# A nanobody against Shewanella loihica octanoyltransferase

The nanobody covered a patch of the Shewanella loihica octanoyltransferase where helices, strand residues and loops met, mixing aliphatic side chains with lysines, arginines and exposed backbone.

Target sequence: MPLKDTVLHIRHLGRQDYESVWHAMQEYTDNRDETSRDELWIVEHPPVFTQGQAGKSEHILNPGDIPVIQVDRGGQVTYHGPGQLVAYPLLDIKRLKIGVRQLVTDIEQSIVKMLALYGIEAYPKADAPGVYVEERKIASLGLRIRKGCSFHGLALNVDMDMSPFQRINPCGYAGLEMAQCKPLKGPQSVEEAGEKLIQTFSQELGYQHLEHHQGLTD

Starting nanobody: DVQLVESGGGLVQPGGSLRLSCAASGFTFSNSEMGWFRQAPGKEREFIGTIDPDGSSSWYAVSEKGRFTISRDNSKNTLYLQMNSLRPEDTAVYYCAREDNDDLDDDQQYWGQGTLVTVSS

Folding the sequences together gives this model.
């Protein structure tokens, strides 16, 4: 049964330092229990490279002045910066009765369906998590599951400086080309992309009720 | 190299029970969430359930209705699926898999070879 009566709490964080949000996710995940809420945090970060648990330093080519932070999410190195929509699903997948592979699939489909609203034909790849348009990666995924609860999430390129992606092999693939929404006539801003993604995400996961919050405090 | 070897499948009558095993090697089994999946002929692979690394909690797809129980023995690097009250629609090849994030980002997902369960009179 989908969890149609479960409320999804949307937290709009704006532009926030990566490490402070990362530590907040860890704290929420470590302290939550069976009565805790499912949340989706919407955020942008100042420029940062993050190296996941599978990360290999050979994929960090020339970081320059952009900080490199080793983090506890899955995956390889990626980049976050202004104009990229970052969304962190903090979900109890035990309550949803799904595995992590299904959560990744649901997130990918949420993005595919959102981009389809703009006539953009996007698709996931079975062996390379993420969302692609014409062989270019437009959204990156990396999750962590702890105690059956997710944190970390997705990054959708909307209207950003793409040059930092040239300083790494994103997701460990040399020569991977990245795309973003605005040149493809998709969402024109992170705010627009976030609104559309929230709708397709809630529909895909089966949440009937949304509550919106500003920031990490109620 | 990661290896997952399922066993315990076979022919069983409706209402019967089977216990499947999955022998794991090539990774630190006790640190991994593990899941069971199945694929009936002509259908997509279907999630059955997941169990935590230490075995302290497990959860199942809505469709399972409480007939299946996942367990693990970390000292033997073995995952189990106890299936009770079997029905013909449970006929499928059953697979175990890692359910941690590391498989999702590298290059390939590793599946076991599968074990066939046939439920028929």
């Amino acid at each position: 049964m989908p969890l149609k009566d479960t409320v999804l709490h949307i937290r709009h964080l704006g532009r926030q330092d990566y490490e402070s949000v990362w530590h907040a996710m860890q704290e929420y995940t470590d302290n939550r229990d069976e009565t805790s809420r499912d949340e989706l945090w919407i955020v942008e970060h100042p420029p940062v490279f993050t190296q996941g648990q599978a990360g290999k330093s050979e994929h960090i080519l020339n970081p320059g002045d952009i900080p490199v932070i080793q983090v506890d999410r899955g995956g390889q190195v990626t980049y976050h910066g202004p104009g990229q929509l970052v969304a962190y699903p903090l979900l109890d997948i035990k309550r949803l009765k799904i595995g992590v592979r299904q959560l990744v699939t649901d997130i990918e489909q949420s993005i595919v369906k959102m981009l389809a609203l703009y006539g953009i034909e996007a698709y996931p790849k079975a062996d390379a998590p993420g969302v692609y348009v014409e062989e270019r990666k437009i959204a990156s995924l990396g999750l962590r599951i702890r105690k059956g609860c997710s944190f970390h999430g997705l990054a959708l390129n909307v209207d950003m400086d793409m040059s930092p992606f040239q300083r790494i092999n994103p997701c460990g693939y040399a020569g991977l080309e990245m795309a973003q929404c605005k040149p493809l006539k998709g969402p024109q801003s992170v705010e627009e992309a976030g609104e559309k993604l929230i709708q397709t995400f809630s529909q895909e996961l089966g949440y009937q009720h949304l509550e919106h919050h500003q920031g990490l405090t109620d | 190299d990661v290896q997952l070897v399922e066993s315990g499948g076979g022919l069983v009558q409706p209402g019967g029970s089977l216990r499947l095993s999955c022998a794991a090697s090539g990774f630190t089994f006790s640190n991994s969430e593990m899941g069971w999946f199945r694929q009936a002929p002509g259908k997509e692979r279907e999630f059955i359930g997941t169990i935590d690394p230490d075995g302290s909690s497990s959860w199942y797809a809505v469709s399972e209705k409480g007939r299946f129980t996942i367990s693990r023995d970390n000292s033997k690097n073995t995952l189990y699926l106890q299936m009770n009250s079997l029905r013909p629609e449970d006929t499928a090849v059953y697979y175990c898999a890692r359910e941690d994030n590391d498989d999702l980002d590298d290059d390939q997902q590793y599946w076991g070879q599968g074990t066939l369960v046939t439920v028929s009179s």

Numbering ran sequentially along each chain, without an antibody scheme. At the outset, binder W59 lay against target I93, K94 and K97, while CDR3 gathered around target R101. Every structure and outcome was computed, and none came from an assay.

## N101Y and Q109E

The predicted affinity class for N101Y with Q109E was unaltered. Binder Y101 left target L143 and R144 for V100, V104 and P129, while binder E109 turned a hydrogen bond to target R101 into a salt bridge. Gains and losses may have cancelled in the shifted pose, and the start remained the running best.

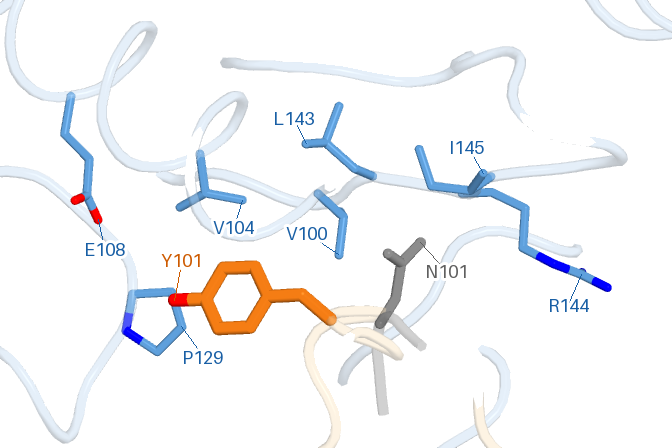
Binder N101Y is shown with the old side chain gray, the new one orange, and target residues including V100, V104 and P129 blue. These views use one predicted model apiece and draw its polar contacts as dashes; the text follows the consensus of the predictions, so the two can differ.

## W59Q and N101Y

The mutant carrying W59Q and N101Y was modelled as affinity-preserving and was not kept. In a different pose, binder Q59 touched only target K94 and K147, lacking the tryptophan's hydrogen bond to the target I98 backbone. Binder Y101 met target V100, V104 and the L143 backbone, perhaps compensating.

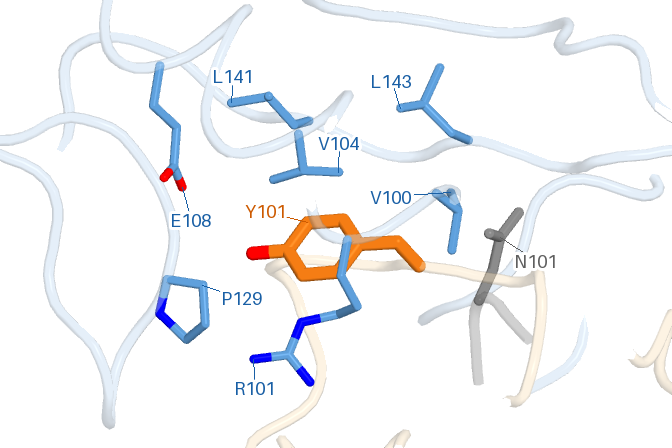
Binder N101Y is shown with target V100, V104 and L143.

## E33Y and D102L

Given E33Y and D102L, the mutant was expected to surpass the running best in binding. Binder Y33 kept the contact with target I145 and added hydrogen bonds to the backbone of target K147 and G148. Binder D102 had merely grazed target Q53, whereas L102 rested against target V100 and V104. Both replacements removed a carboxylate, plausibly suiting this aliphatic surface, and both were carried forward.

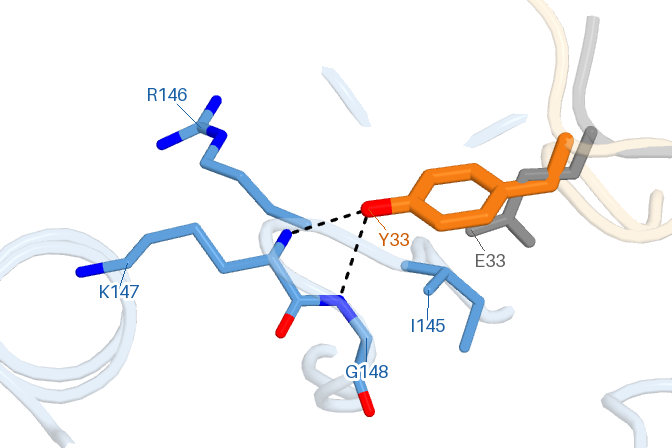
Binder E33Y is shown with target I145, K147 and G148.

## E99M and L104R

Predicted binding after E99M and L104R deteriorated sharply, and both were discarded. Binder E99 had hydrogen-bonded to the backbone of target V100 and R101, a role methionine could hardly fill, while binder L104 had only skimmed the target. The mutant could not be placed reliably, so the cause remained uncertain.

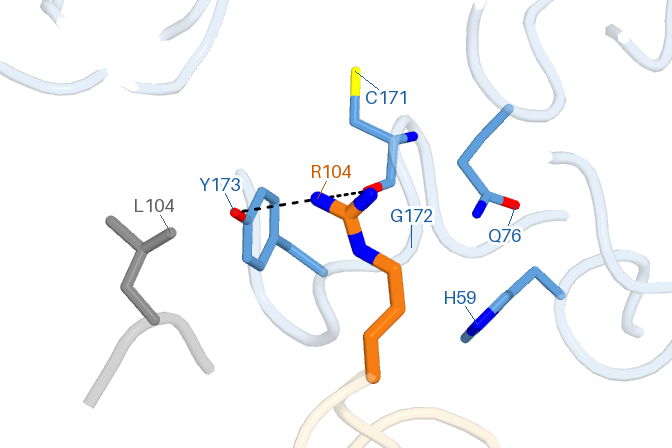
Binder L104R is shown near target H59, Q76 and Y173, with the old binder laid onto the new pose.

## W59L and D106R

The predicted affinity class for W59L with D106R was severely compromised, and neither was kept. Binder W59 had spanned target I93, K94, K97 and G148, whereas binder D106 had scarcely reached target A54. No dependable pose emerged. Since tryptophan had been lost harmlessly in the W59Q mutant, leucine itself or the added charge near a basic surface may have mattered.

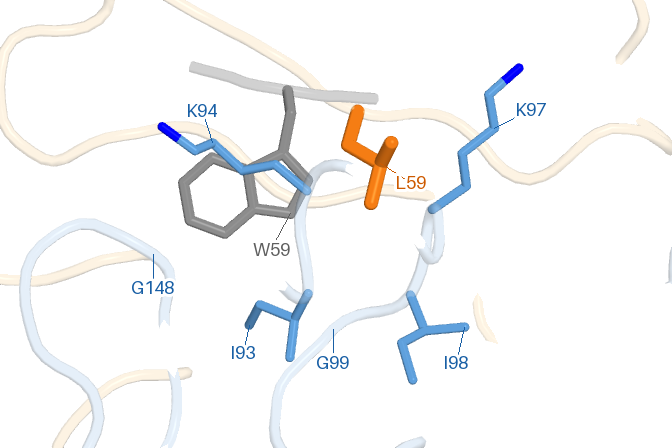
Binder W59L is shown with target I93, K94, K97 and I98.

## D103M and Q108Y

The mutant carrying D103M and Q108Y was modelled as strongly affinity-lowering and was dropped. Binder M103 lay against target Q53, A54 and G74 without the aspartate's hydrogen bond to target G75, and binder Y108 lost a backbone bond to target R101. As the pose shifted, binder Y33 also released target K147 and G148, suggesting that new nonpolar contacts could not repay the lost hydrogen bonds.

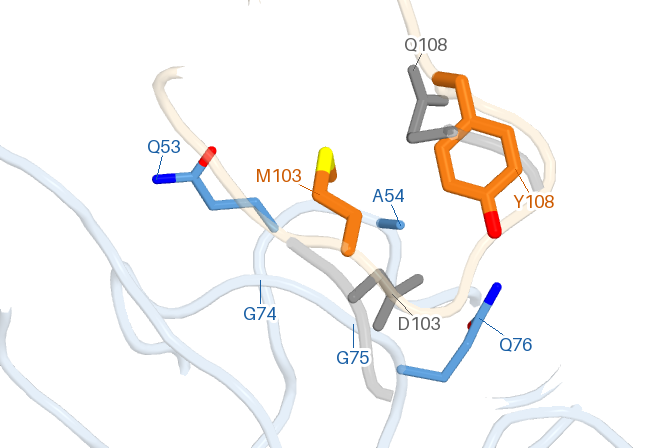
Binder D103M and Q108Y are shown with target Q53, A54, G74 and G75.

## W59F and D100W

Given W59F and D100W, the mutant was expected, with some doubt, to fall short of the running best, and it was set aside. Binder W100 reached target V100, V104, P129 and L141, where aspartate had only brushed V100. However, binder F59, lacking an indole NH, lost the bond to target I98, and the shifted binder Y33 traded its bonds to target K147 and G148 for one to I145. These losses may have outweighed the added burial.

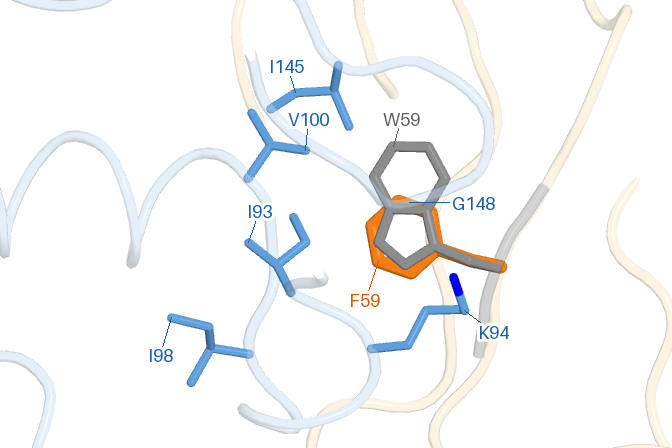
Binder W59F is shown with target I93, K94 and I98, with the old binder overlaid on the new pose.

## D100M and N101Q

Predicted binding after D100M and N101Q remained comparable, and the running best stood. In a shifted pose, binder M100 settled against target V100, while binder Q101 lost the asparagine's faint contacts. Binder Y33 switched backbone partners as in the preceding mutant, so that switch was apparently not always costly.

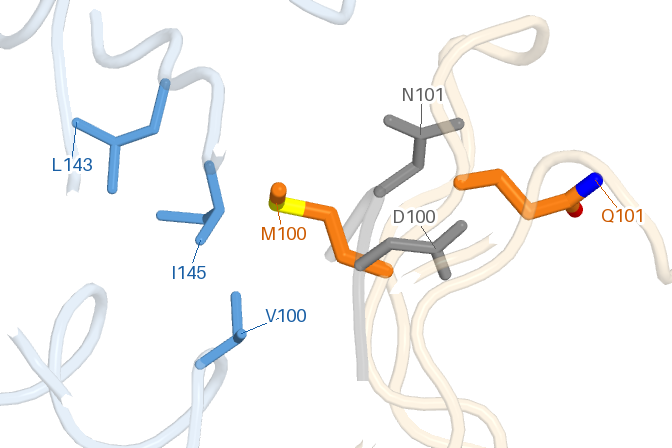
Binder D100M and N101Q are shown with target V100, L143 and I145, with the old binder overlaid on the new pose.

## D100P and Q108T

The predicted affinity class for D100P with Q108T was improved, and both entered the running best. Binder P100 nestled against target V100 and R101, although binder T108 gave up the backbone bond to target R101. The pose shifted, bringing binder L102 to target I145 and binder D103 to target R144. Proline may have stiffened CDR3 favorably, but its contribution was not isolated.

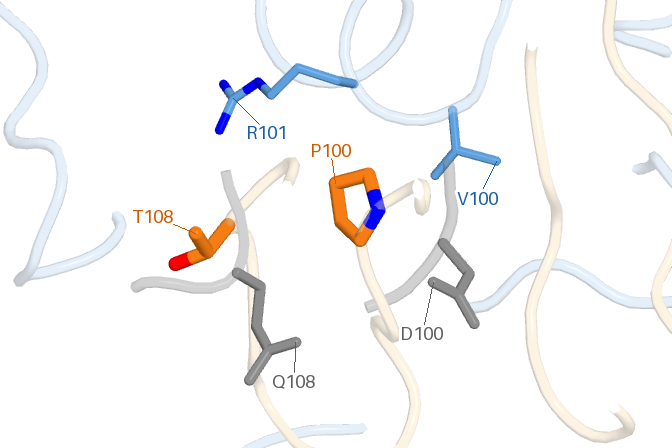
Binder D100P and Q108T are shown with target V100 and R101, with the old binder overlaid on the new pose.

## Y33D and E99I

The mutant carrying Y33D and E99I was modelled as strongly affinity-lowering and was rejected. It had no trustworthy pose. Binder Y33 had covered target V100 and I145 and bonded to the G148 backbone, while binder E99 had bonded to the target R101 backbone. Putting charge on a nonpolar patch and removing a hydrogen-bond acceptor were both plausible causes.

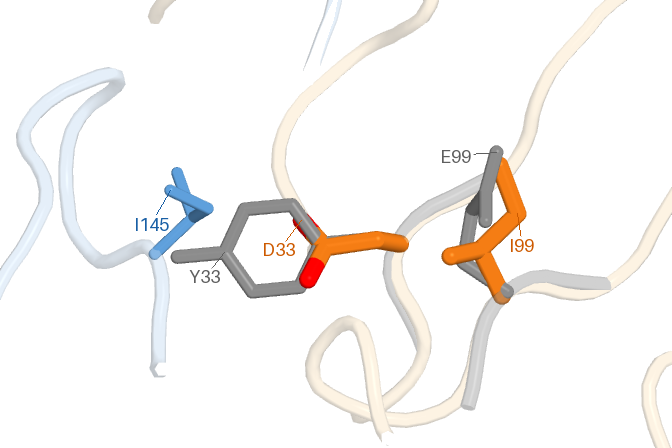
Binder Y33D and E99I are shown with target I145, with the old binder overlaid on the new pose.

## P100R and D103E

Given P100R and D103E, the mutant was expected to fall far short of the running best, and neither was retained. Binder R100 reached target L143 and I145, but in the shifted pose binder L102 lost target V100, V104 and L143, perhaps crowded out. Binder E103, despite keeping the charge, lost the aspartate's salt bridge to target R144.

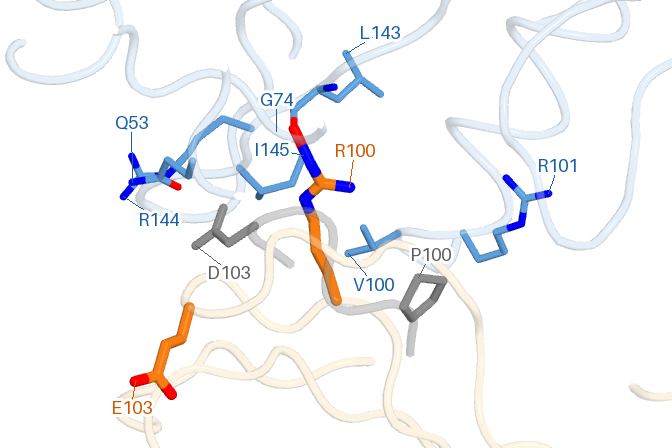
Binder P100R and D103E are shown with target V100, L143, R144 and I145.

## S57D and D107Y

Predicted binding after S57D and D107Y improved, and both were carried forward. Binder D107 had formed a salt bridge with target R101 but sat near the like charge of target E108. Binder Y107 kept the backbone bond to target R101, leaned on target V104 and P129, and hydrogen-bonded to the target L143 backbone. In CDR2, binder D57 firmed up a marginal contact with target K94. Added burial and better-placed charge may both have helped.

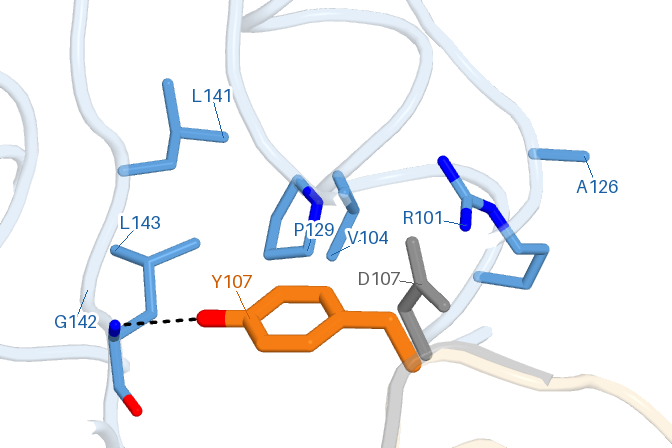
Binder D107Y is shown with target R101, V104, P129 and L143.

## D52E and L102P

The predicted affinity class for D52E with L102P was unaltered, and neither was adopted. Binder E52 reached target K147 and formed a salt bridge with target K94, where the shorter aspartate had held no stable contact. Binder P102 lost target R144 but retained V100, L143 and I145, apparently preserving leucine's nonpolar role.

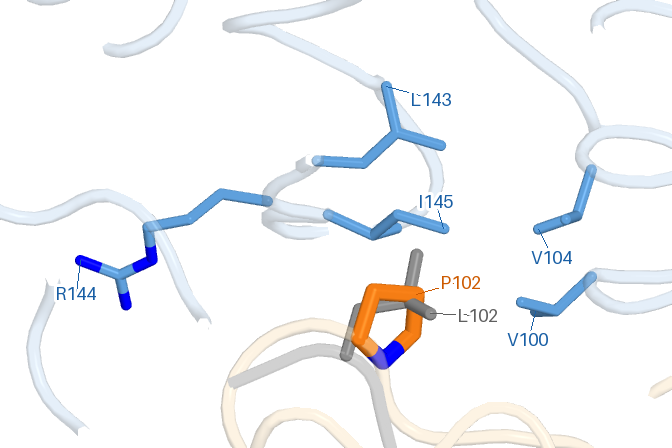
Binder L102P is shown with target V100, L143 and I145.

## D105G and Y107F

The mutant carrying D105G and Y107F was modelled as affinity-preserving, leaving the running best in place. Binder G105 lost the hydrogen bond to target G75, and binder F107 lost that to target L143. The ring still met target V104 and P129 and added L141, suggesting that its fit mattered more than either bond.

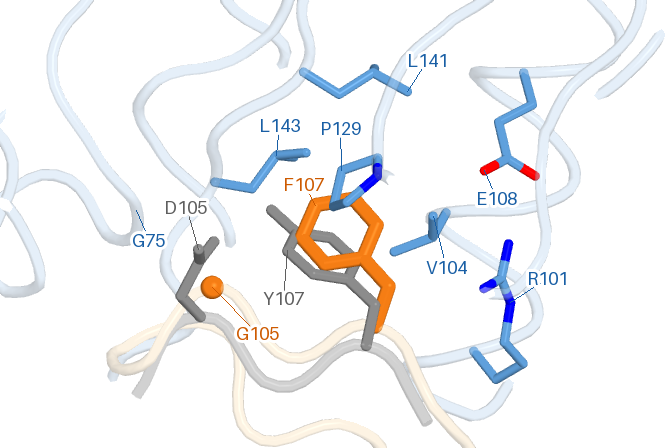
Binder D105G and Y107F are shown with target G75, V104, P129 and L143.

## S32Y and Y33F

Given S32Y and Y33F, the mutant was expected to fall slightly short of the running best and was not kept. Binder position 32 made no lasting target contact in either form. Binder F33 stayed on target V100 and I145 but lost the bond to the G148 backbone, consistent with a modest contribution from the hydroxyl.

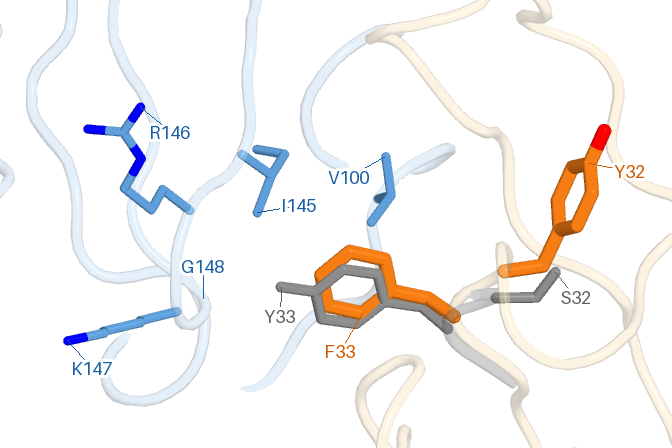
Binder S32Y and Y33F are shown with target V100, I145 and G148.

## The resulting design

The overall best combined E33Y, S57D, D100P, D102L, D107Y and Q108T. It had a confidently modelled interface and was predicted to bind far better than the start.

Final nanobody: DVQLVESGGGLVQPGGSLRLSCAASGFTFSNSYMGWFRQAPGKEREFIGTIDPDGSDSWYAVSEKGRFTISRDNSKNTLYLQMNSLRPEDTAVYYCAREPNLDLDDYTQYWGQGTLVTVSS

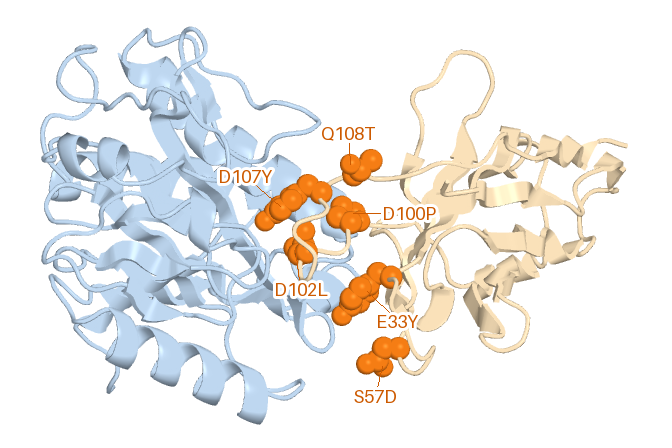
The final complex is shown with the target pale blue, the binder pale orange, and side chains differing from the start as orange spheres.

## What the target favored

The predictions favored nonpolar cover over target V100, V104, P129, L143 and I145. On the binder, this meant tyrosine at 33, whose hydroxyl could also reach target backbone, proline at 100, leucine or proline at 102, and an aromatic ring at 107. Around that core, the best design kept binder E99 against the backbone of target V100 and R101, binder D103 paired with target R144, and binder D57 and W59 beside target K94, although glutamine at 59 was tolerated once.

Because replacements came in pairs, individual blame stayed uncertain. Still, the predictions argued against nonpolar side chains at binder 99, acids at 33, methionine or glutamate at 103, and arginines at 100, 104 or 106 facing this already basic surface.